Designing an antibody Fv against a fungal EthD domain

The starting design is an antibody Fv that sits across a mostly helical face of an EthD domain-containing protein from Herpotrichiellaceae. Its structures are predictions, and every verdict on binding is inferred from them, with nothing measured.

Target: MSAGRQPYIRISIFIKRKPGTSSEEFHTHWSGVHADVVRSLPGYLHLCKRYTQFHALPEYQDQEKVMGLPVLPFDGIVEIWIESVDKYVRHVSQEDIVKALAADEQQFMTREDAFIMVGYETLEIGEPVPGFA

Starting design: VH: QVQLQESGAEVMKPGASVKISCKATGYKLTRSALEWVKQRPGHGLEWIGEILPIIGQTYYNEKFKGKATFTADTSSNTAYMQLSSLTSEDSAVYYCARDYEGESYWGQGTTLTVSS VL: DIELTQSPATLSVTPGDSVSLSCRASQSVDDFLHWYQQKSHESPRLLIKYANERASGIPSRFSGSGSGTDFTLSINSVETEDFGMYFCQQLGIFPFTFGGGTKLEIK

This is the structural model for those sequences.
Amino acid sequence: MSAGRQPYIRISIFIKRKPGTSSEEFHTHWSGVHADVVRSLPGYLHLCKRYTQFHALPEYQDQEKVMGLPVLPFDGIVEIWIESVDKYVRHVSQEDIVKALAADEQQFMTREDAFIMVGYETLEIGEPVPGFA
Amino acid sequence: QVQLQESGAEVMKPGASVKISCKATGYKLTRSALEWVKQRPGHGLEWIGEILPIIGQTYYNEKFKGKATFTADTSSNTAYMQLSSLTSEDSAVYYCARDYEGESYWGQGTTLTVSS
Amino acid sequence: DIELTQSPATLSVTPGDSVSLSCRASQSVDDFLHWYQQKSHESPRLLIKYANERASGIPSRFSGSGSGTDFTLSINSVETEDFGMYFCQQLGIFPFTFGGGTKLEIK
């Protein structure tokens, strides 16, 4: 039986590493320095209920297909769970937040190549995320 | 346990500069923004600005641009605020503070007295 | 800059009374509003974060409500240690301004 629609809206942002950086440089910076930049953003932890980074494995990312399907041309996906798109956008569009993110993002990724998907989850198999009830 | 310890009280002459320190223990300074706040009797609390120590980026209340300068030394886990061209209006208690993961911590305050 | 107007400026009460303190923002700050208590010669102490969440270790007699422009701090059954200054601070729009404060004093 389905547990139904899960709490929060999920934003998925698909990112590519900056040309000229190695895969190791991208993944290390992203989960290290960039994660600390995100944690440092004023008010961000109030808005963001869950933040995860999906790190594409280089050995699969370099293939044309996996399991008969074309490989997406991205090095990672950041997943962000929020209550309101409008509230989130209003806050993170403030000049200081935009500048802090841009200053770090230009070190390891190409923002103009990023893609976004906004949606919700339904839980069909398994357990809810702890604390999301 | 997280603690912010500020440097001691200062007595300064008009026109001088002063540097107030804020040493963090119990967490890495790079894990959160650090804020500076001014308090004078009759003027309440004034937000001076903040620094993001991980990247050294600073943001100032327009009122304090040219007055306050923030720096951080991540190796000593210490943040600094320099106040320049001191006047009697700079006499106040100065706090460093941080919000991190739903917790708020404040330094004990540094009393600055500017007198001729 | 967002102006925060706190009222009343002074509130004189007897221990055991219940009180409400007001903070009004000049434009919406969503729920990005903190309440602080400050006793003489002490640093501010966070009471309520994000309009309605009690900070760690804060007694349940303190509660917060509101969003947008109008915010309230409520203290049920004031205790003698509650006397002092109360400030709101908005964190929704830079610069992160404070209200002028409400003094809670013994009648």
């Amino acid at each position: 039986m389905s547990a139904g629609r899960q709490p929060y809206i999920r934003i998925s942002i698909f990112i590519k590493r900056k040309p000229g950086t190695s895969s190791e440089e991208f993944h290390t910076h992203w989960s290290g320095v960039h994660a600390d930049v995100v944690r440092s953003l004023p008010g961000y932890l109030h808005l963001c209920k869950r933040y995860t980074q999906f790190h594409a494995l280089p050995e699969y990312q370099d293939q044309e297909k996996v399991m008969g399907l074309p490989v997406l041309p991205f090095d990672g996906i950041v997943e962000i769970w929020i209550e309101s798109v409008d509230k989130y956008v209003r806050h993170v569009s403030q000049e200081d937040i935009v500048k802090a993110l841009a200053a770090d993002e230009q070190q390891f990724m190409t923002r103009e190549d990023a893609f976004i998907m906004v949606g919700y989850e339904t839980l069909e198999i398994g357990e809810p995320v702890p604390g999301f009830a | 346990q997280v603690q912010l310890q500020e440097s001691g009280a200062e007595v300064m002459k008009p026109g001088a500069s002063v540097k107030i320190s804020c040493k963090a223990t119990g967490y890495k300074l790079t894990r959160s923004a650090l804020e500076w706040v001014k308090q004078r009797p009759g003027h309440g609390l004034e937000w001076i600005g903040e620094i993001l120590p991980i990247i050294g980026q600073t943001y100032y209340n327009e009122k304090f641009k040219g007055k306050a300068t923030f720096t951080a030394d991540t190796s000593s886990n210490t943040a600094y605020m320099q106040l320049s061209s001191l006047t009697s209006e700079d006499s106040a208690v100065y706090y460093c503070a941080r919000d991190y993961e739903g917790e708020s911590y404040w330094g004990q305050g540094t009393t600055l007295t500017v007198s001729s | 800059d967002i102006e925060l107007t706190q009222s009343p400026a002074t509130l004189s009460v007897t221990p055991g009374d219940s009180v409400s303190l007001s903070c009004r923002a000049s434009q919406s700050v969503d729920d990005f509003l903190h309440w602080y208590q400050q006793k003489s010669h002490e640093s501010p102490r966070l009471l309520i974060k994000y309009a309605n969440e009690r900070a760690s270790g804060i007694p349940s007699r303190f509660s917060g409500s509101g969003s947008g422009t109008d915010f309230t701090l409520s203290i049920n059954s004031v205790e003698t240690e509650d006397f002092g200054m109360y400030f709101c601070q908005q964190l929704g729009i830079f610069p992160f301004t404070f209200g002028g404060g409400t003094k809670l004093e013994i009648k």

Residues are numbered sequentially along each chain, not by an antibody scheme. The heavy chain reaches the target's helix around D36 and another around A100. The light chain covers target H46, K87 and R90 and the loop residues P42 and Q94. Each candidate modifies the running best, initially this design, and is compared with it.

What happens with light-chain D31L, which replaces an aspartate that hydrogen-bonds to target H46 and forms a salt bridge with K87? The calculation strongly disfavors it. No reliable pose emerges, perhaps because leucine can supply neither polar interaction.

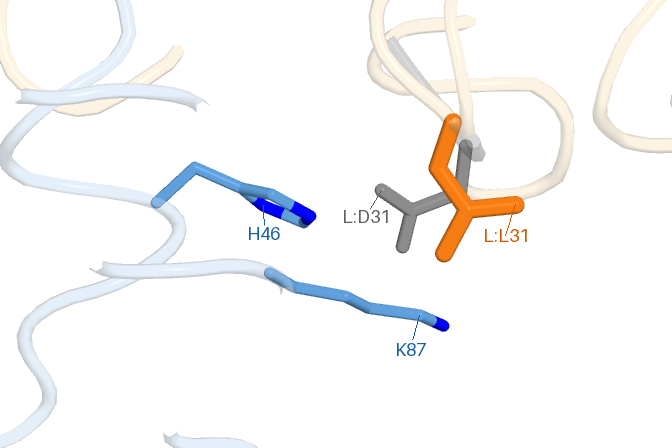
Light-chain D31L beside target H46 and K87, with the old side chain in gray, the new one in orange and target residues in blue. In every panel, a dashed line is a polar contact in that particular model; the text goes by what most predictions agree on, which may be fewer bonds.

Next door, light-chain F32 rests against target G43, H46, L47 and H91, so how does F32A fare? It is disfavored. Alanine makes no lasting contact, and the salt bridge from light-chain D31 to target K87 disappears too, suggesting that the ring helps seat its loop.

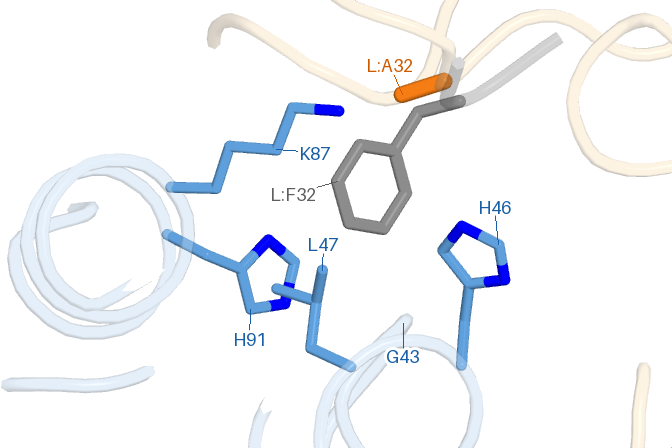
Light-chain F32A with target G43, H46, L47, K87 and H91.

What about heavy-chain I55G, which removes a side chain lying on target A100? The calculation is indifferent. Glycine has no consistent contact, and light-chain F96 leaves target P42, so the isoleucine seems dispensable at this stage.

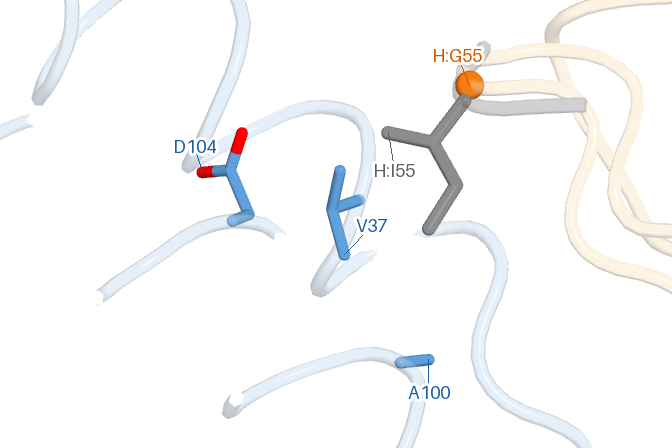
Heavy-chain I55G near target V37, A100 and D104.

How does light-chain F32I do on the phenylalanine's patch of target G43, H46, L47 and H91? It is heavily disfavored, with no trustworthy pose. Being hydrophobic is apparently not enough here, and a branched side chain may fit poorly where a flat ring lay.

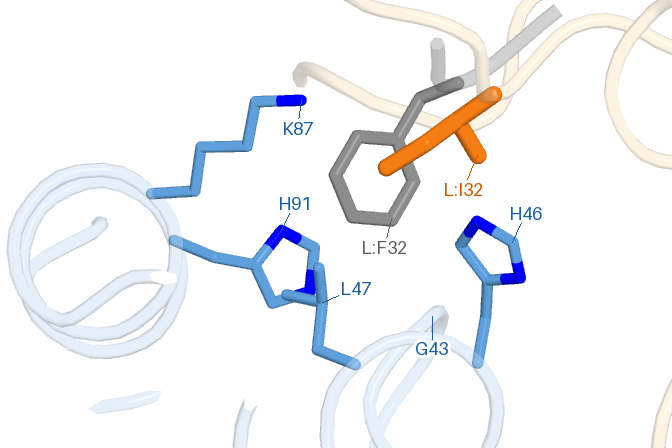
Light-chain F32I with target G43, H46, L47, K87 and H91.

Suppose light-chain F32Y adds a hydroxyl to that ring while light-chain Y50A removes another ring touching target H46? The pair is strongly disfavored, and its placement is uncertain. Crowding by the hydroxyl or lost cover over H46 could be responsible, but the two cannot be separated.

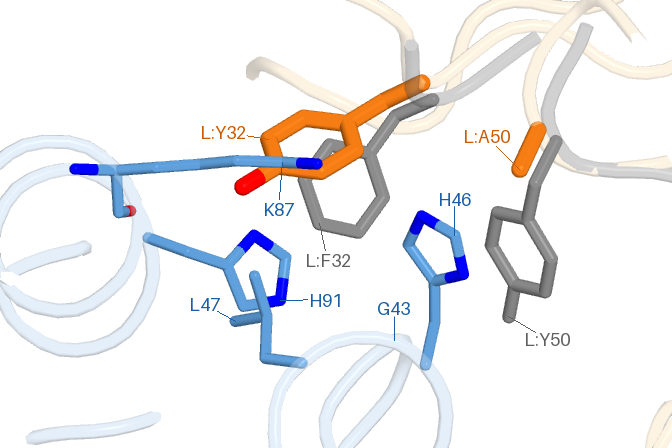
Light-chain F32Y and Y50A, laid onto the earlier pose, near target G43, H46, L47 and H91.

Does heavy-chain L52I matter, given that the leucine only grazes target S40, L41 and A100? The prediction hardly moves. Isoleucine brushes the same residues, so there is probably room for either shape.

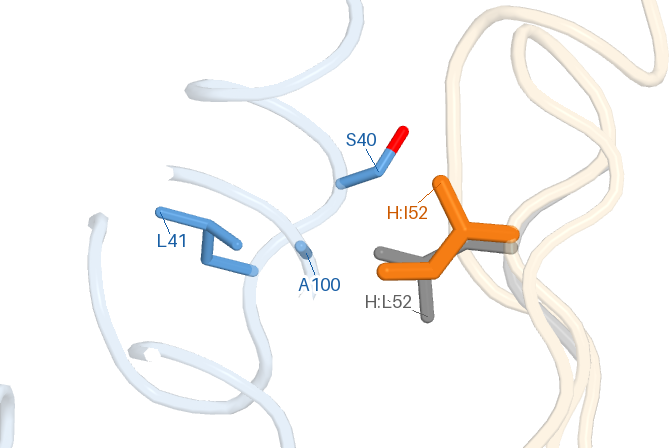
Heavy-chain L52I near target S40, L41 and A100.

What comes of combining heavy-chain I54V, against target V33, D36 and V37, with heavy-chain Y59F, where tyrosine touches target D96 and hydrogen-bonds to its backbone? The calculation favors this candidate, which becomes the running best. Valine keeps the same partners, while phenylalanine gives up the hydrogen bond and meets target P42, D96 and A100.

Heavy-chain Q57 takes over from I55 on target A100, heavy-chain E50 is no longer close to the like-charged target D96, and light-chain F94 gains target P42 and I97. The interface may have settled more snugly, though neither replacement can be credited alone.

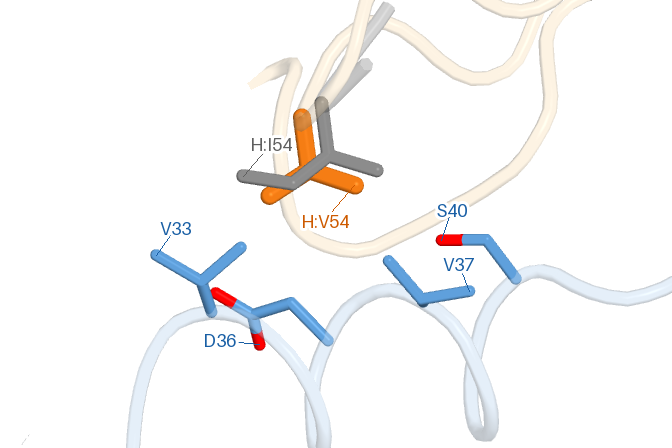
Heavy-chain I54V with target V33, D36, V37 and S40.

How does light-chain D31T compare, with a small polar residue in place of the aspartate that engages target H46 and K87? It is disfavored. Threonine only skims H46, the salt bridge is gone, and light-chain F94 slips off target P42 and I97. Together with the leucine result, this suggests that the carboxylate matters.

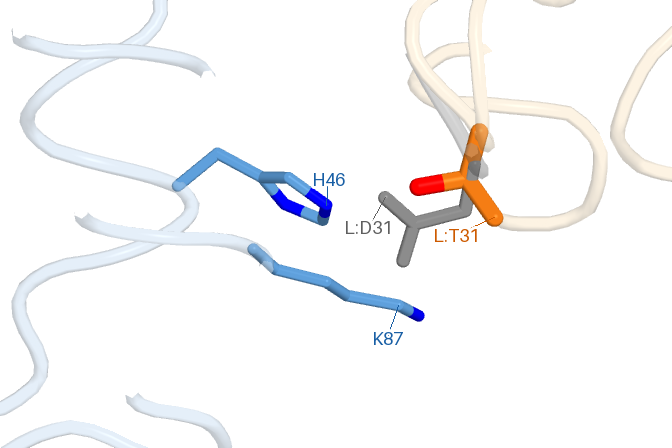
Light-chain D31T beside target H46 and K87.

What if light-chain Y50F removes just the hydroxyl from the tyrosine on target H46? The result is about level. The ring still covers H46, so the hydroxyl seems optional, although heavy-chain Y100 loses touch with target R39 and L45.

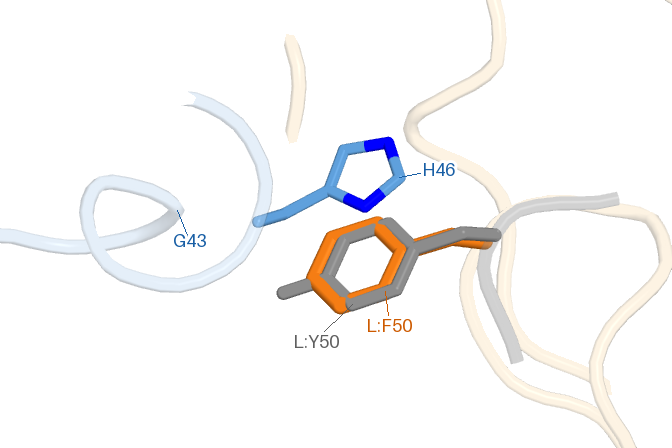
Light-chain Y50F with target G43 and H46.

Heavy-chain R31 forms a salt bridge with target D36 but also lies near the positive R39, so what does R31W do? It is neither favored nor disfavored. Tryptophan merely grazes target S40, and the lost attraction may be offset by the lost repulsion.

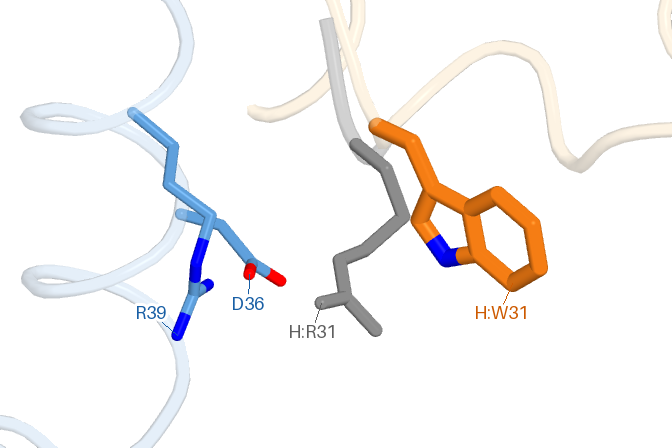
Heavy-chain R31W near target D36 and R39.

What follows from heavy-chain F59I, which replaces the ring now touching target P42, D96 and A100? This candidate is favored and takes over as the running best. Isoleucine retains only D96, so the contacts do not explain the gain.

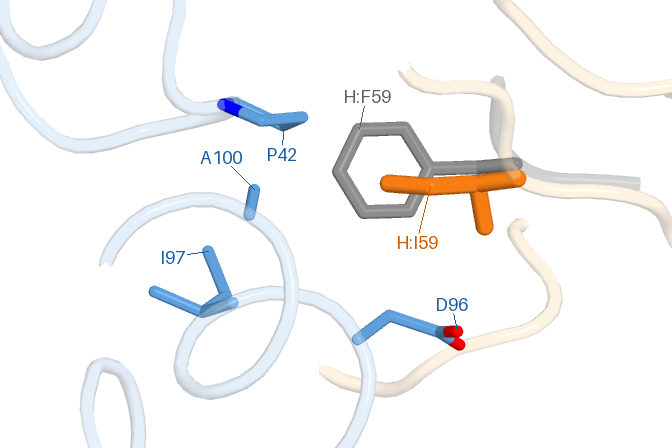
Heavy-chain F59I with target P42, D96, I97 and A100.

How do heavy-chain S32E and light-chain F94E fare together, replacing a serine that skims target S40 and a phenylalanine nestled among target P42, Q94, D96 and I97? The calculation disfavors them by a wide margin. Heavy-chain E32 hardly reaches target R39 and S40. Light-chain E94 loses most of the ring's packing and the backbone hydrogen bond to Q94, and puts a negative charge beside D96. That looks the likelier cause, but it is not tested alone.

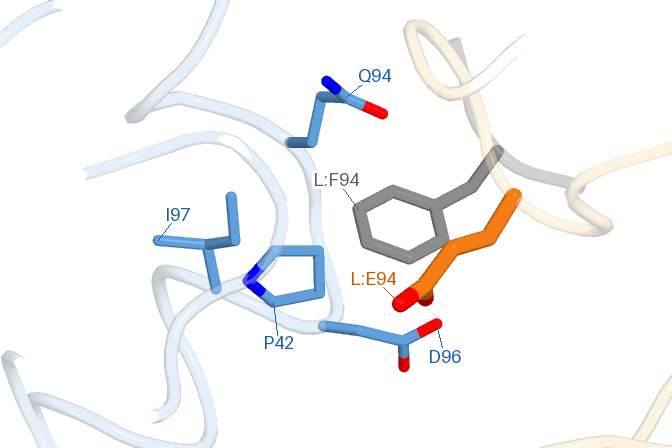
Light-chain F94E among target P42, Q94, D96 and I97.

What about light-chain Y50M, a flexible side chain in place of the ring on target H46? It is disfavored. Methionine still touches H46, but since phenylalanine is tolerated, a flat aromatic face may suit the histidine better.

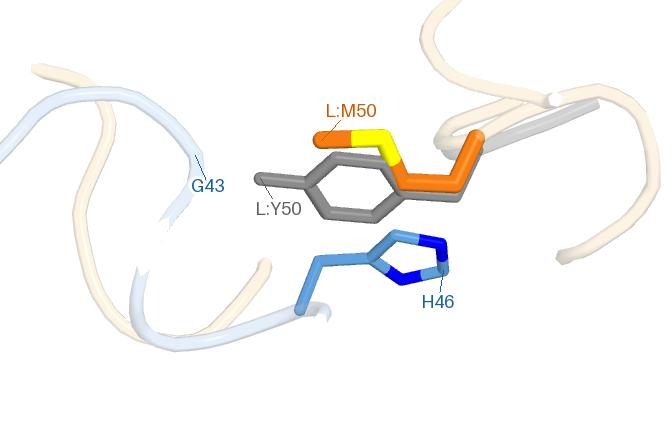
Light-chain Y50M with target G43 and H46.

What happens when heavy-chain I55L, at a residue now touching target V37 and D104, accompanies light-chain F32Q, on the patch of target G43, H46, L47 and H91? The combination is sharply disfavored. Leucine trades V37 for target V33, glutamine makes only glancing contact, and light-chain D31 again loses target K87. Earlier results point to the missing phenylalanine, though leucine may contribute.

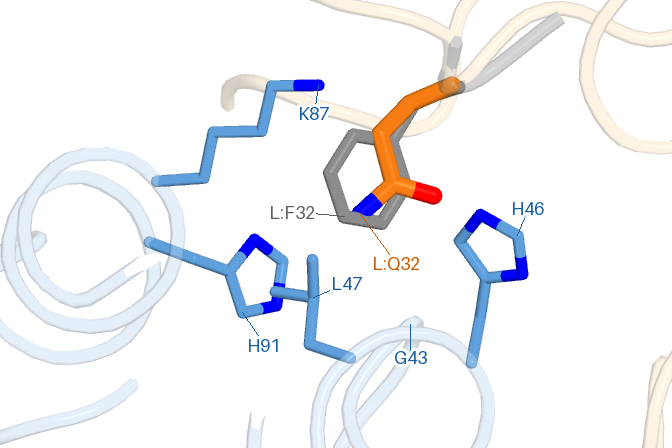
Light-chain F32Q with target G43, H46, L47, K87 and H91.

How does heavy-chain Q57Y change things, where glutamine rests on target A100? The calculation favors it, and it is carried forward as the running best. Tyrosine spans target K99, A100 and A103, probably because the small alanines leave a shallow surface that a broad ring can cover.

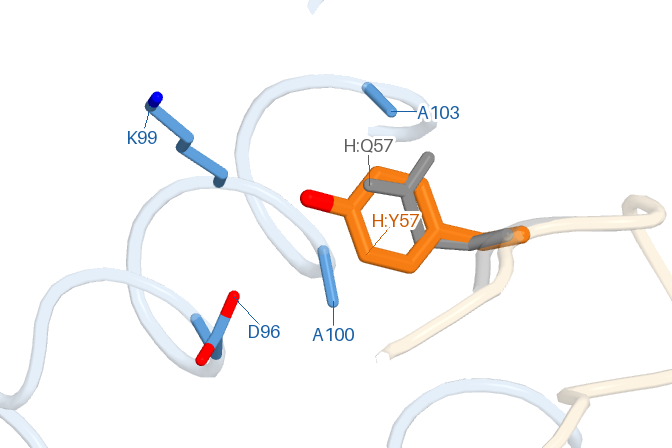
Heavy-chain Q57Y with target D96, K99, A100 and A103.

What do heavy-chain R31Y and S32G do together, replacing the arginine paired with target D36 and the serine skimming S40? They leave the prediction essentially unchanged. Tyrosine leans on D36, the glycine backbone hydrogen-bonds to S40, and heavy-chain A33 loses its hold on S40. These exchanges may roughly cancel.

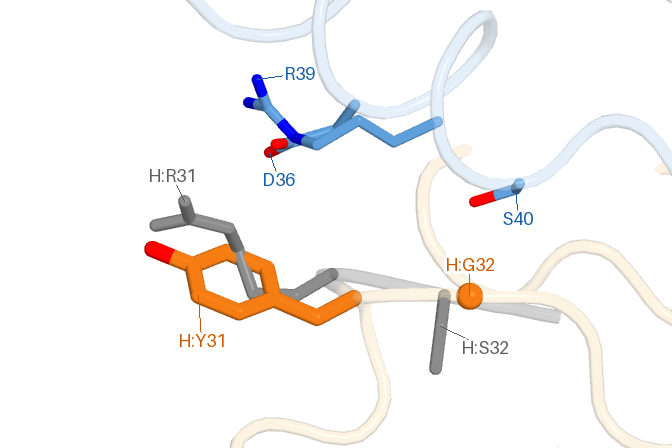
Heavy-chain R31Y and S32G near target D36, R39 and S40.

And heavy-chain I55W, which enlarges the side chain between target V37 and D104? It is strongly disfavored. Tryptophan contacts target A103 instead, and heavy-chain A33 comes off target S40. Since glycine was tolerated in the starting design, excess bulk is a likelier problem than lost contacts.

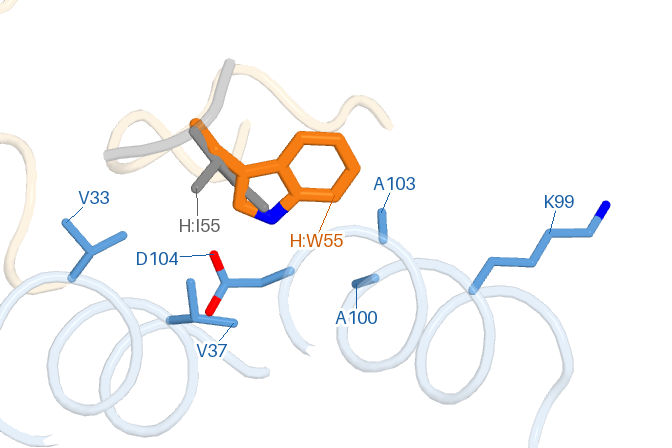
Heavy-chain I55W near target V37, A100, A103 and D104.

The best design overall carries heavy-chain I54V, Q57Y and Y59I, the last reached by way of phenylalanine, with the light chain unchanged. The calculation strongly favors it over the start and models its interface with confidence.

Final design: VH: QVQLQESGAEVMKPGASVKISCKATGYKLTRSALEWVKQRPGHGLEWIGEILPVIGYTIYNEKFKGKATFTADTSSNTAYMQLSSLTSEDSAVYYCARDYEGESYWGQGTTLTVSS VL: DIELTQSPATLSVTPGDSVSLSCRASQSVDDFLHWYQQKSHESPRLLIKYANERASGIPSRFSGSGSGTDFTLSINSVETEDFGMYFCQQLGIFPFTFGGGTKLEIK

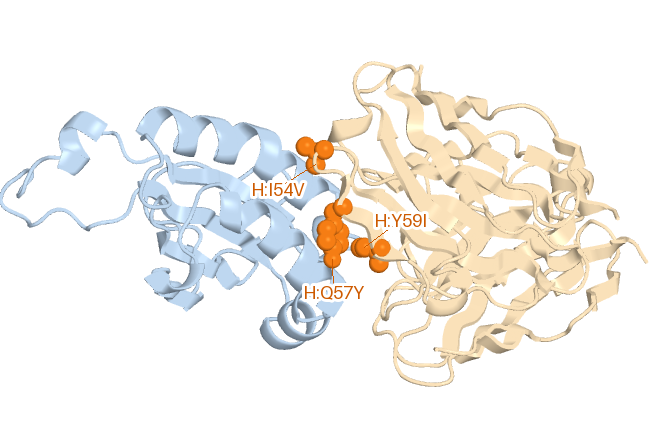
The final complex, with the target in pale blue, the binder in pale orange and the side chains that differ from the start as orange spheres.

On the light chain, the predictions favor aspartate at position 31 for target H46 and K87, phenylalanine at 32 for the patch around L47 and H91, and an aromatic ring at 50 over H46. Less directly, they support keeping light-chain F94 against target P42 and I97. On the heavy chain, they favor tyrosine at 57 across target K99, A100 and A103, isoleucine at 59 beside D96, and a compact hydrophobic residue at 54 against V33 and V37. Heavy-chain positions 31 and 52 accept the alternatives tried. The changes to avoid are losing the light-chain D31 carboxylate or F32 ring, putting a bulky side chain at heavy-chain 55 and, probably, bringing a negative charge close to target D96.